# Design review: a minibinder against a bacterial sugar O-acetyltransferase

The surface covered by the binder was a stretch of strands and adjoining loops on a bacterial sugar O-acetyltransferase. It offered aromatic and aliphatic side chains, interspersed with asparagines and flanked by an arginine. The binder was a helical protein of 63 residues. All structures and binding effects described here were predicted by computation, and none was measured.

Target sequence: MLINFLKRYSYKQILLLFIEDHLQFLLGPLPSYEGIIARRLMYKIFLKLGKGSIIYHHVIFTHGFNIKIGNYFSPNCGTHIDGRGGVEIGDYVLIGPNVFIASSNHVVRTREPRINFPHIPKPTYIGSNVWIGANTVVCPGVKIGDNSIVAAGSIVTKDVAHNVIVAGNPARVTRTF

Starting binder sequence: SREERFQLAVEALKKAKSPQEFMAAASPVMFHSSPEEGRRVFREQARVAPSPDFRDIARAFLS

Predicted complex (target, then binder):
């Protein structure tokens, strides 16, 4: 268990995982505008994060060294972005509360313990001017095009074109512009 | 300043001639406003915007 963890990461990555865990423990719960300012400034230590972010309290980034985010990013509380397989996010992306953005799957073997399943990296991409509604799951490897809206409560299992609204589980196009 | 970016985004939203232009302005409107102020803008657009597509986009931001 611990040996497999150490084999997966470089020493620099282990240091960055330590930093992201502690910074998020200390700064993640901070409410109000002072919390937003603290996270905007200090989260750049473990994230590639553009200017002007509004990161609400209790937003969690994991594997931040594999996450790249543009300008004017706004994830709401309870949202989790996992960069294990890579996540890239453009400019002016608004994310509602309790959204999960994944970037890896386990290889599923029905006769083996789950802890032995290797991760399959599936980089996830979100364009610019995208709004992702509350309680949405973005599955690994999904590409969401520019100027698109993912309605609240959606499960996005396939790529989303640019200039659409998608909704549902699984998410389907409901409007094209 | 934030207020200036907000007013420019609202102007761009009102001047939009396509759903793409409207959507491109919508995210900055929400980003640079207080939540109440942004929702007020989109409530108005949901009622009065000239295109059904613009009204649907505005409603989506209101969830």
């Amino acid at each position: 268990m611990l040996i497999n963890f150490l084999k997966r990461y470089s020493y620099k990555q282990i240091l960055l995982l330590f930093i992201e865990d502690h910074l998020q423990f200390l700064l993640g719960p901070l409410p109000s505008y002072e919390g937003i300012i603290a996270r905007r400034l200090m989260y750049k230590i473990f994230l590639k994060l553009g200017k002007g972010s509004i990161i609400y309290h209790h937003v969690i980034f994991t594997h931040g060294f594999n996450i790249k985010i543009g300008n004017y990013f706004s994830p709401n509380c309870g949202t989790h972005i996992d960069g294990r397989g890579g996540v890239e996010i453009g400019d002016y992306v608004l994310i509602g509360p309790n959204v999960f953005i994944a970037s890896s799957n386990h290889v599923v073997r029905t006769r083996e313990p789950r802890i032995n399943f290797p991760h399959i990296p599936k980089p996830t991409y979100i364009g610019s001017n995208v709004w992702i509604g509350a309680n949405t799951v973005v599955c690994p490897g999904v590409k969401i095009g520019d100027n698109s809206i993912v309605a609240a409560g959606s499960i996005v299992t396939k790529d989303v074109a640019h200039n659409v609204i998608v909704a549902g589980n699984p998410a389907r196009v409901t409007r094209t512009f | 300043s934030r207020e200036e970016r907000f007013q420019l985004a609202v102007e761009a939203l009102k001047k939009a001639k396509s759903p793409q232009e409207f959507m491109a302005a919508a995210s900055p409107v929400m980003f640079h406003s207080s939540p109440e102020e942004g929702r007020r803008v989109f409530r108005e657009q949901a009622r009065v915007a000239p295109s059904p597509d613009f009204r649907d986009i505005a409603r989506a931001f209101l969830s």

The starting design met the target with its second and fourth helices. One end of helix 2 lay against target Y72, Y92 and L94, and the other reached target N147, N163 and F177. Helix 4 covered target W131, I149, R175 and F177. Each trial made one mutation in the current lead, which at first was the starting design.

## Trial 1: S to V at position 27

Binder S27, on helix 2, only grazed target Y92, L94, N129 and V130. What valine produced, where the target was concerned, was tighter predicted binding, and the variant became the current lead.

V27 rested against target Y92, L94 and N129, and binder M23 gained contact with target F177. A compact, nonpolar branch probably filled space beside the tyrosine and leucine that serine had left open.

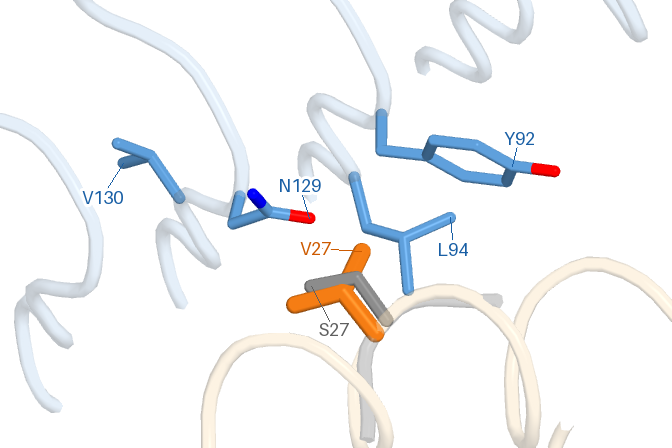
S to V at binder position 27 beside target Y92, L94, N129 and V130, with the old side chain gray, the new one orange and the target residues blue. Each close-up shows one of several predicted models, with close polar atoms joined by dashes; the text goes by what most predictions agree on, which may be fewer bonds.

## Trial 2: A to H at position 60

Binder A60, on helix 4, sat against target I149. Histidine was a predicted loss for binding and was not kept.

The binder adopted a different pose, in which H60 touched target N129 and made a backbone hydrogen bond with target N147. A polar ring may have fitted poorly where a methyl group had met the isoleucine.

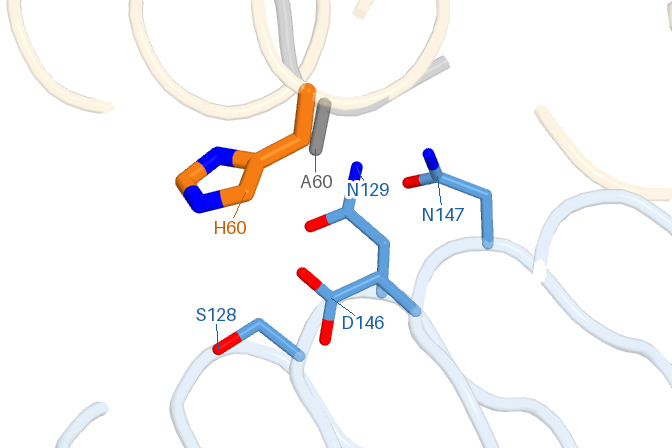
A to H at position 60, with the old binder overlaid on the new pose, near target S128, N129, D146 and N147.

## Trial 3: A to Y at position 60

The same binder alanine, next to target I149, was changed to tyrosine. This variant was predicted to associate far less readily than the current lead and was dropped.

No reliable model of the complex emerged, so there were no new contacts to examine. The likeliest explanation was that a large, rigid ring could not fit between helix 4 and the target.

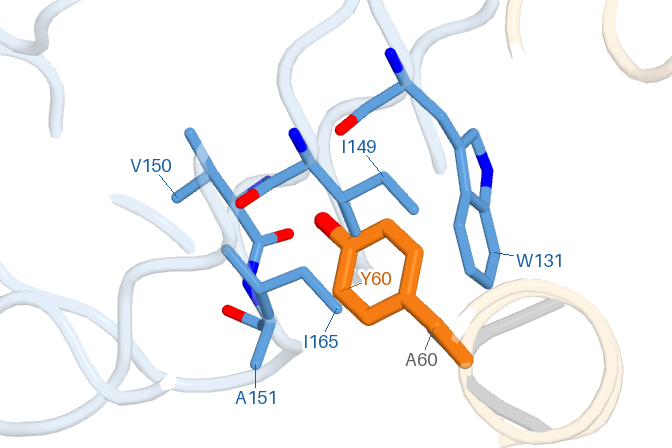
A to Y at position 60, with the variant overlaid on the earlier design's pose, near target W131, I149, V150, A151 and I165.

## Trial 4: M to S at position 23

Binder M23, on helix 2, lay across target N147, S148, I149 and F177. Serine produced weaker predicted binding, and methionine stayed.

The variant could not be placed on the target with confidence. A short, polar side chain presumably could not cover the nonpolar surface of I149 and F177 as methionine had.

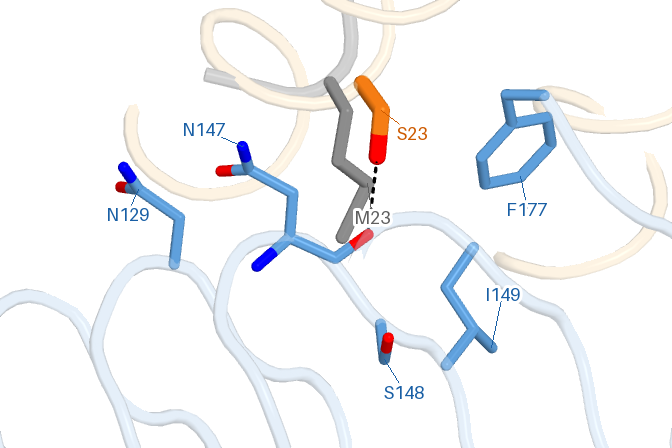
M to S at position 23, with target N129, N147, S148, I149 and F177.

## Trial 5: D to E at position 53

Binder D53, on helix 4, formed a salt bridge with target R175 and leaned on target F177. Glutamate was roughly binding-neutral in the prediction, leaving the current lead in place.

E53 gave up both interactions and merely brushed target T176, while binder Q20 lost contact with target N163. The salt bridge evidently contributed little, perhaps because an exposed charge pair competes with water, or because binder D56 could pair with the same arginine.

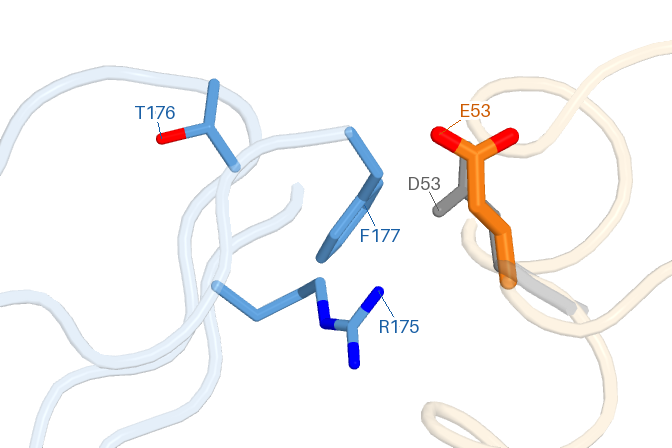
D to E at position 53, with target R175, T176 and F177.

## Trial 6: A to L at position 60

Leucine replaced binder A60, whose methyl group met target I149. The variant was predicted to associate about as readily as the current lead and was not adopted.

L60 reached target I165, and binder R5 picked up target Y72. However, binder M23 and D53 lost target F177, and binder F61 lost target I149. A flexible, nonpolar side chain seemed easier to accommodate here than a ring, though its gains and losses may have cancelled.

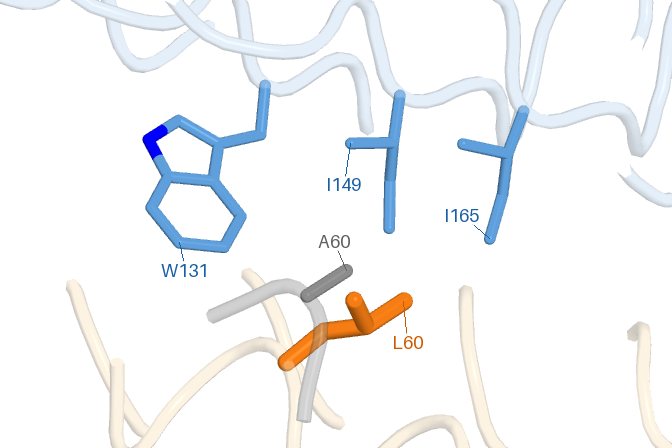
A to L at position 60, with target W131, I149 and I165.

## Trial 7: Q to N at position 20

Binder Q20, on helix 2, touched target N163 and hydrogen-bonded to the backbone of target F177. Asparagine weakened predicted binding, so glutamine was retained.

N20 formed a hydrogen bond with target N163 but no longer reached F177. The two side chains carry the same amide and differ by a methylene, which suggested that reach to the target backbone mattered.

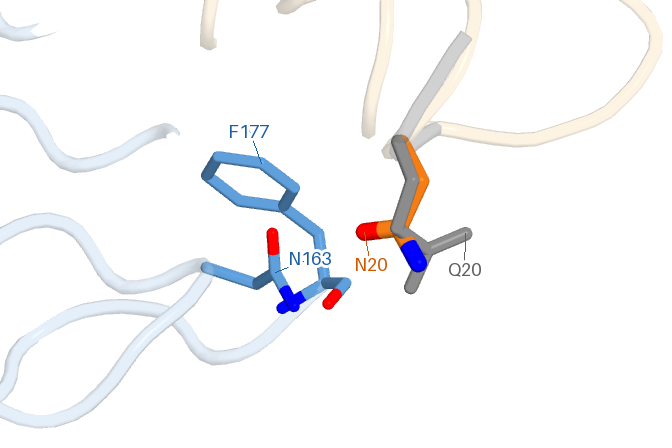
Q to N at position 20, with target N163 and F177.

## Trial 8: I to G at position 57

Binder I57, on helix 4, pressed against target F177. Glycine was a large predicted loss for binding and was discarded.

The prediction settled on no dependable pose. Glycine removed a nonpolar partner for the phenylalanine, and it also tends to destabilize helices. Either effect could have been responsible, and this trial could not separate them.

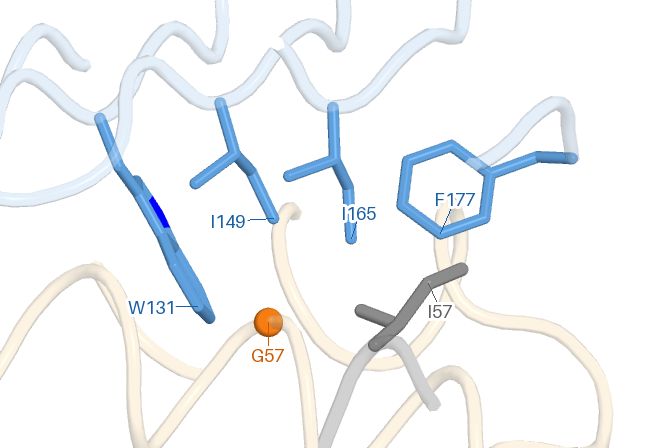
I to G at position 57, with target W131, I149, I165 and F177.

## Trial 9: F to I at position 31

Binder F31, on helix 2, nestled among target I54, Y72, F73, S74, Y92 and L94. The isoleucine variant was predicted to associate less readily than the current lead and was set aside.

The binder took a different pose, with I31 making a backbone hydrogen bond to target R175, away from its former site. Nonpolar character alone apparently could not replace a flat ring among the tyrosines.

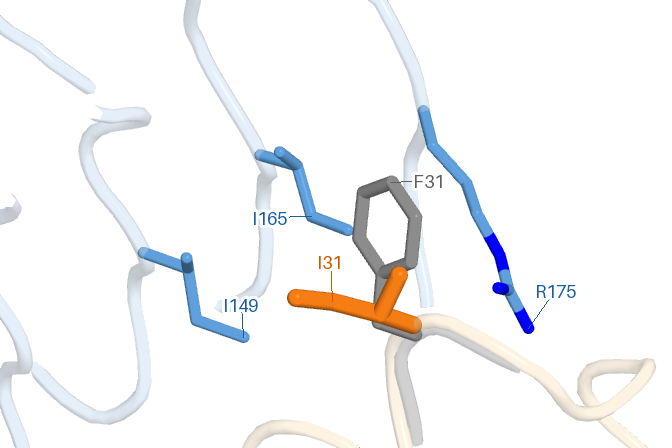
F to I at position 31, with the old binder overlaid on the new pose, near target I149, I165 and R175.

## Trial 10: F to L at position 31

Leucine was tried in place of binder F31, in the same site around target Y72, Y92 and L94. What it produced was weaker predicted binding, and phenylalanine remained.

The pose shifted and L31 lay against target I149. Binder H32 lost its contact with target Y72 and its hydrogen bond to target Y92, and binder Q20 left target N163. Both aliphatic replacements had left the original site, suggesting that the aromatic ring helped hold helix 2 in register.

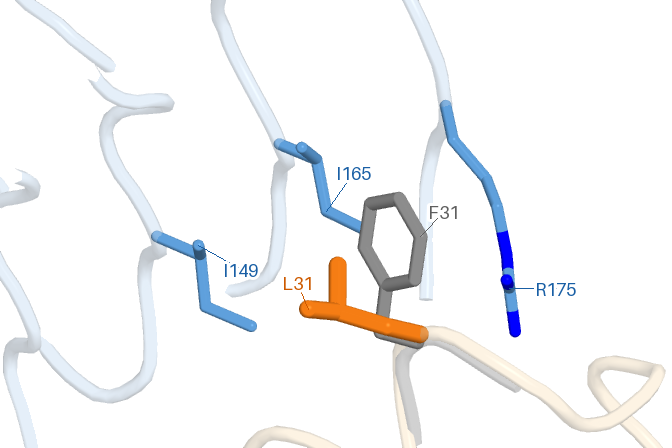
F to L at position 31, with the old binder overlaid on the new pose, near target I149, I165 and R175.

## Trial 11: A to Q at position 24

Binder A24, on helix 2, made only glancing contact with target N129 and N147. Glutamine was a predicted gain for binding and joined V27 in the current lead.

Q24 made a backbone hydrogen bond with target N129. These loop asparagines formed a polar part of the surface, which plausibly suited a longer residue able to donate and accept hydrogen bonds.

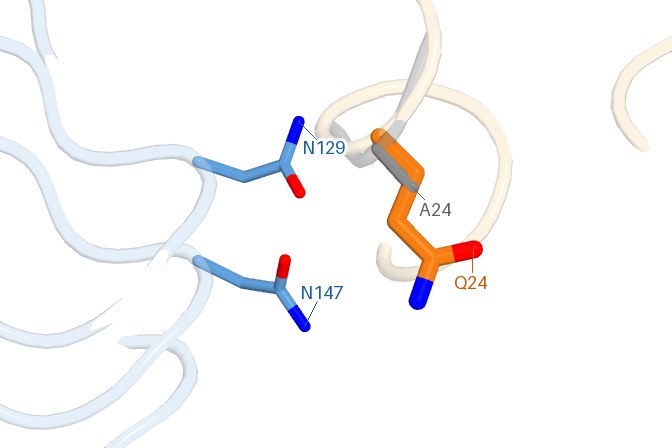
A to Q at position 24, with target N129 and N147.

## Trial 12: H to W at position 32

Binder H32, on helix 2, touched target Y72 and Y92 and hydrogen-bonded to the latter. The tryptophan variant was predicted to associate more readily than the current lead and replaced it.

W32 lay against Y72 and kept a hydrogen bond to Y92, while binder M30 lost target L94 and binder F31 lost target F73. With no new partners, the contacts did not explain the gain. The broader ring may simply have covered Y72 better.

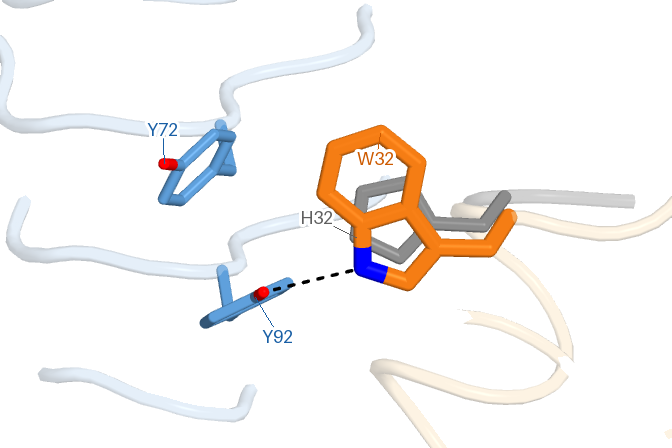
H to W at position 32, with target Y72 and Y92.

## Trial 13: V to Y at position 27

Binder V27 fitted against target Y92, L94 and N129. Tyrosine produced much weaker predicted binding, and valine was kept.

No trustworthy pose was found. Taken with the earlier serine, this suggested a site of limited volume, which valine filled and tyrosine overfilled.

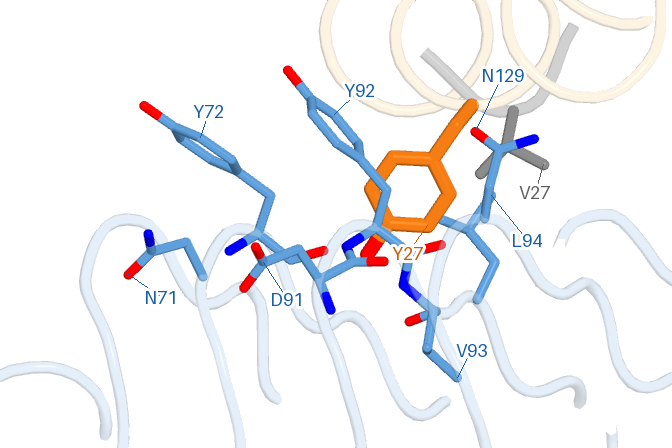
V to Y at position 27, with the variant overlaid on the earlier design's pose, near target Y92, L94, N129 and their neighbours.

## Trial 14: D to T at position 53

Binder D53 still paired with target R175 and touched target F177. Threonine was predicted to be about binding-neutral, and aspartate stayed.

T53 kept the F177 contact but, being uncharged, formed no salt bridge. Like the glutamate result, this implied that the design did not depend on an ion pair at this position.

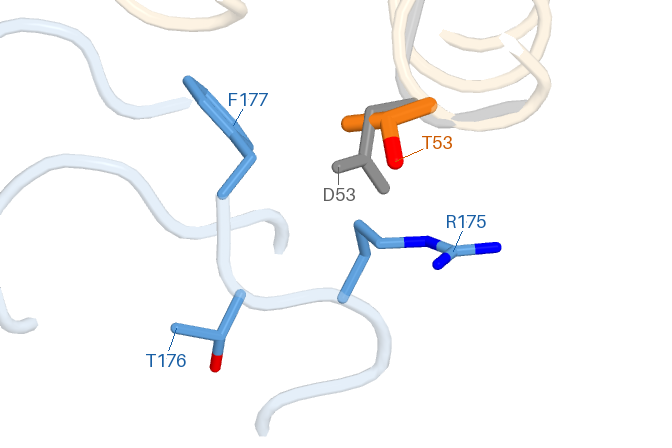
D to T at position 53, with target R175, T176 and F177.

## Trial 15: M to L at position 23

By this point, binder M23 made a backbone hydrogen bond with target N129 and touched target N147, I149 and F177. The leucine variant was predicted to associate less readily than the current lead and was not carried forward.

L23 preserved all of these interactions except the one with F177. Methionine's longer, unbranched chain probably spanned this patch better than either leucine or serine. The F177 contact might not have been the whole reason, since it had also disappeared in the neutral leucine trial at position 60.

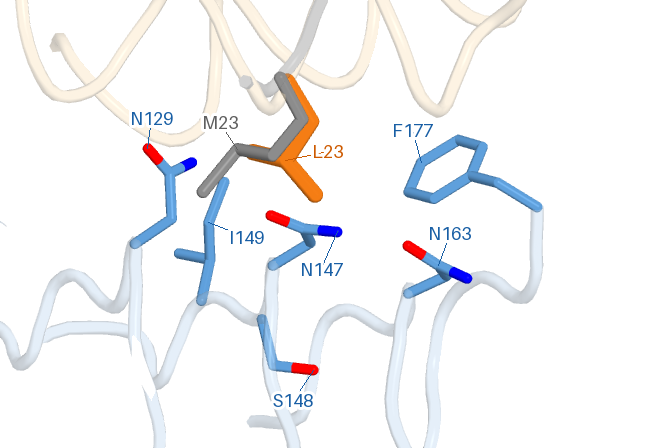
M to L at position 23, with target N129, N147, S148, I149, N163 and F177.

## Trial 16: P to R at position 28

Binder P28, within helix 2, rested on target Y92. Arginine produced tighter predicted binding, and this variant became the current lead.

R28 kept contact with Y92 and added a hydrogen bond to target N129. Binder Q24 now lay against N129 and hydrogen-bonded to target N147, while binder Q20 regained target N163. Arginine's long chain could rest on a ring and still reach a polar partner. Removing proline may also have eased the helix and helped its neighbours settle.

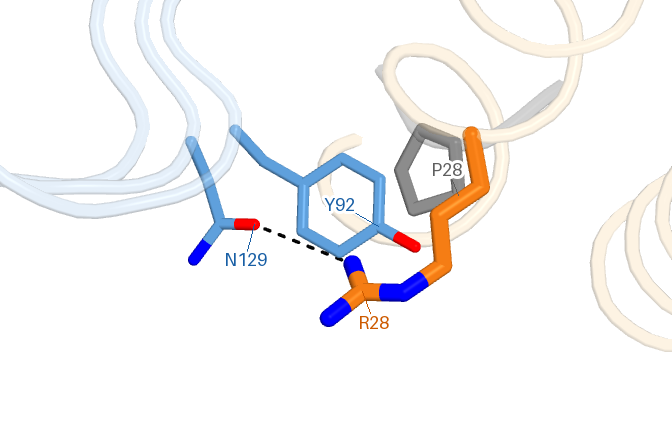
P to R at position 28, with target Y92 and N129.

## Trial 17: A to H at position 60

Histidine was tried again at binder A60, which still touched target I149, in a design now carrying Q24, R28 and W32 as well as V27. It was a predicted loss for binding, and alanine was retained.

H60 made a backbone hydrogen bond with target W131 and touched target I149 and I165. Binder I57 gained I149 as binder F61 lost it. The added contacts did not explain the result, though placing a polar ring against two isoleucines may have been costly.

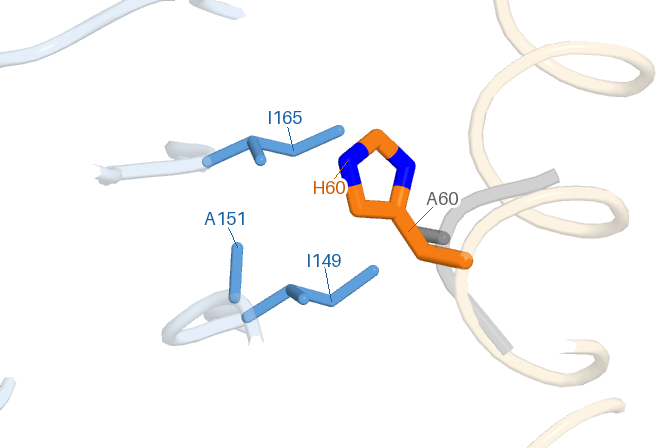
A to H at position 60, with target I149, A151 and I165.

## The final design

The best design was the one from trial 16. It carried A to Q at position 24, S to V at position 27, P to R at position 28 and H to W at position 32, all on helix 2. It was predicted to bind far better than the starting design, with a confidently modelled interface.

Final binder sequence: SREERFQLAVEALKKAKSPQEFMQAAVRVMFWSSPEEGRRVFREQARVAPSPDFRDIARAFLS

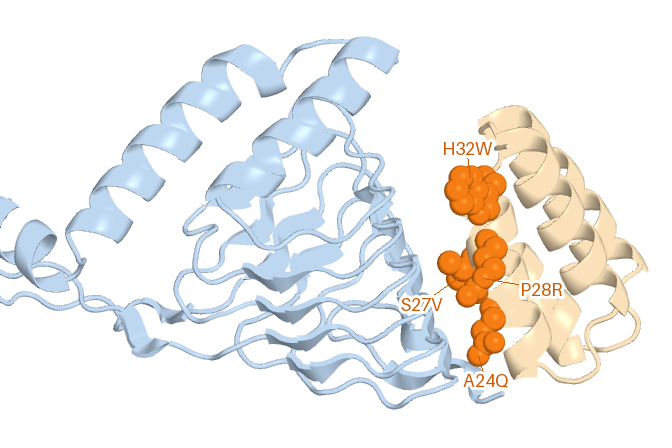
The whole final complex, with the target pale blue, the binder pale orange and the side chains that differ from the start shown as orange spheres.

## What this target wants from a binder

At the patch around target Y72, Y92 and L94, the predictions favored phenylalanine at binder position 31, tryptophan at 32 and a compact nonpolar residue, valine, at 27. Beside target N129 and N147, they favored long hydrogen-bonding side chains: glutamine at binder position 24 and arginine at 28.

Around target I149 and F177, they favored keeping methionine at binder position 23 and isoleucine at 57, with glutamine at 20 to reach the target backbone. Binder position 60 suited alanine and tolerated leucine. Position 53 accepted aspartate, glutamate or threonine. Binder D56 and F61 met target R175 and W131, respectively, but were never varied, so their importance remained unknown.

The changes to avoid, according to the predictions, were tyrosine at binder position 27 or 60 and glycine at 57 above all, followed by histidine at 60, aliphatic replacements at 31, and shorter side chains at 20 or 23.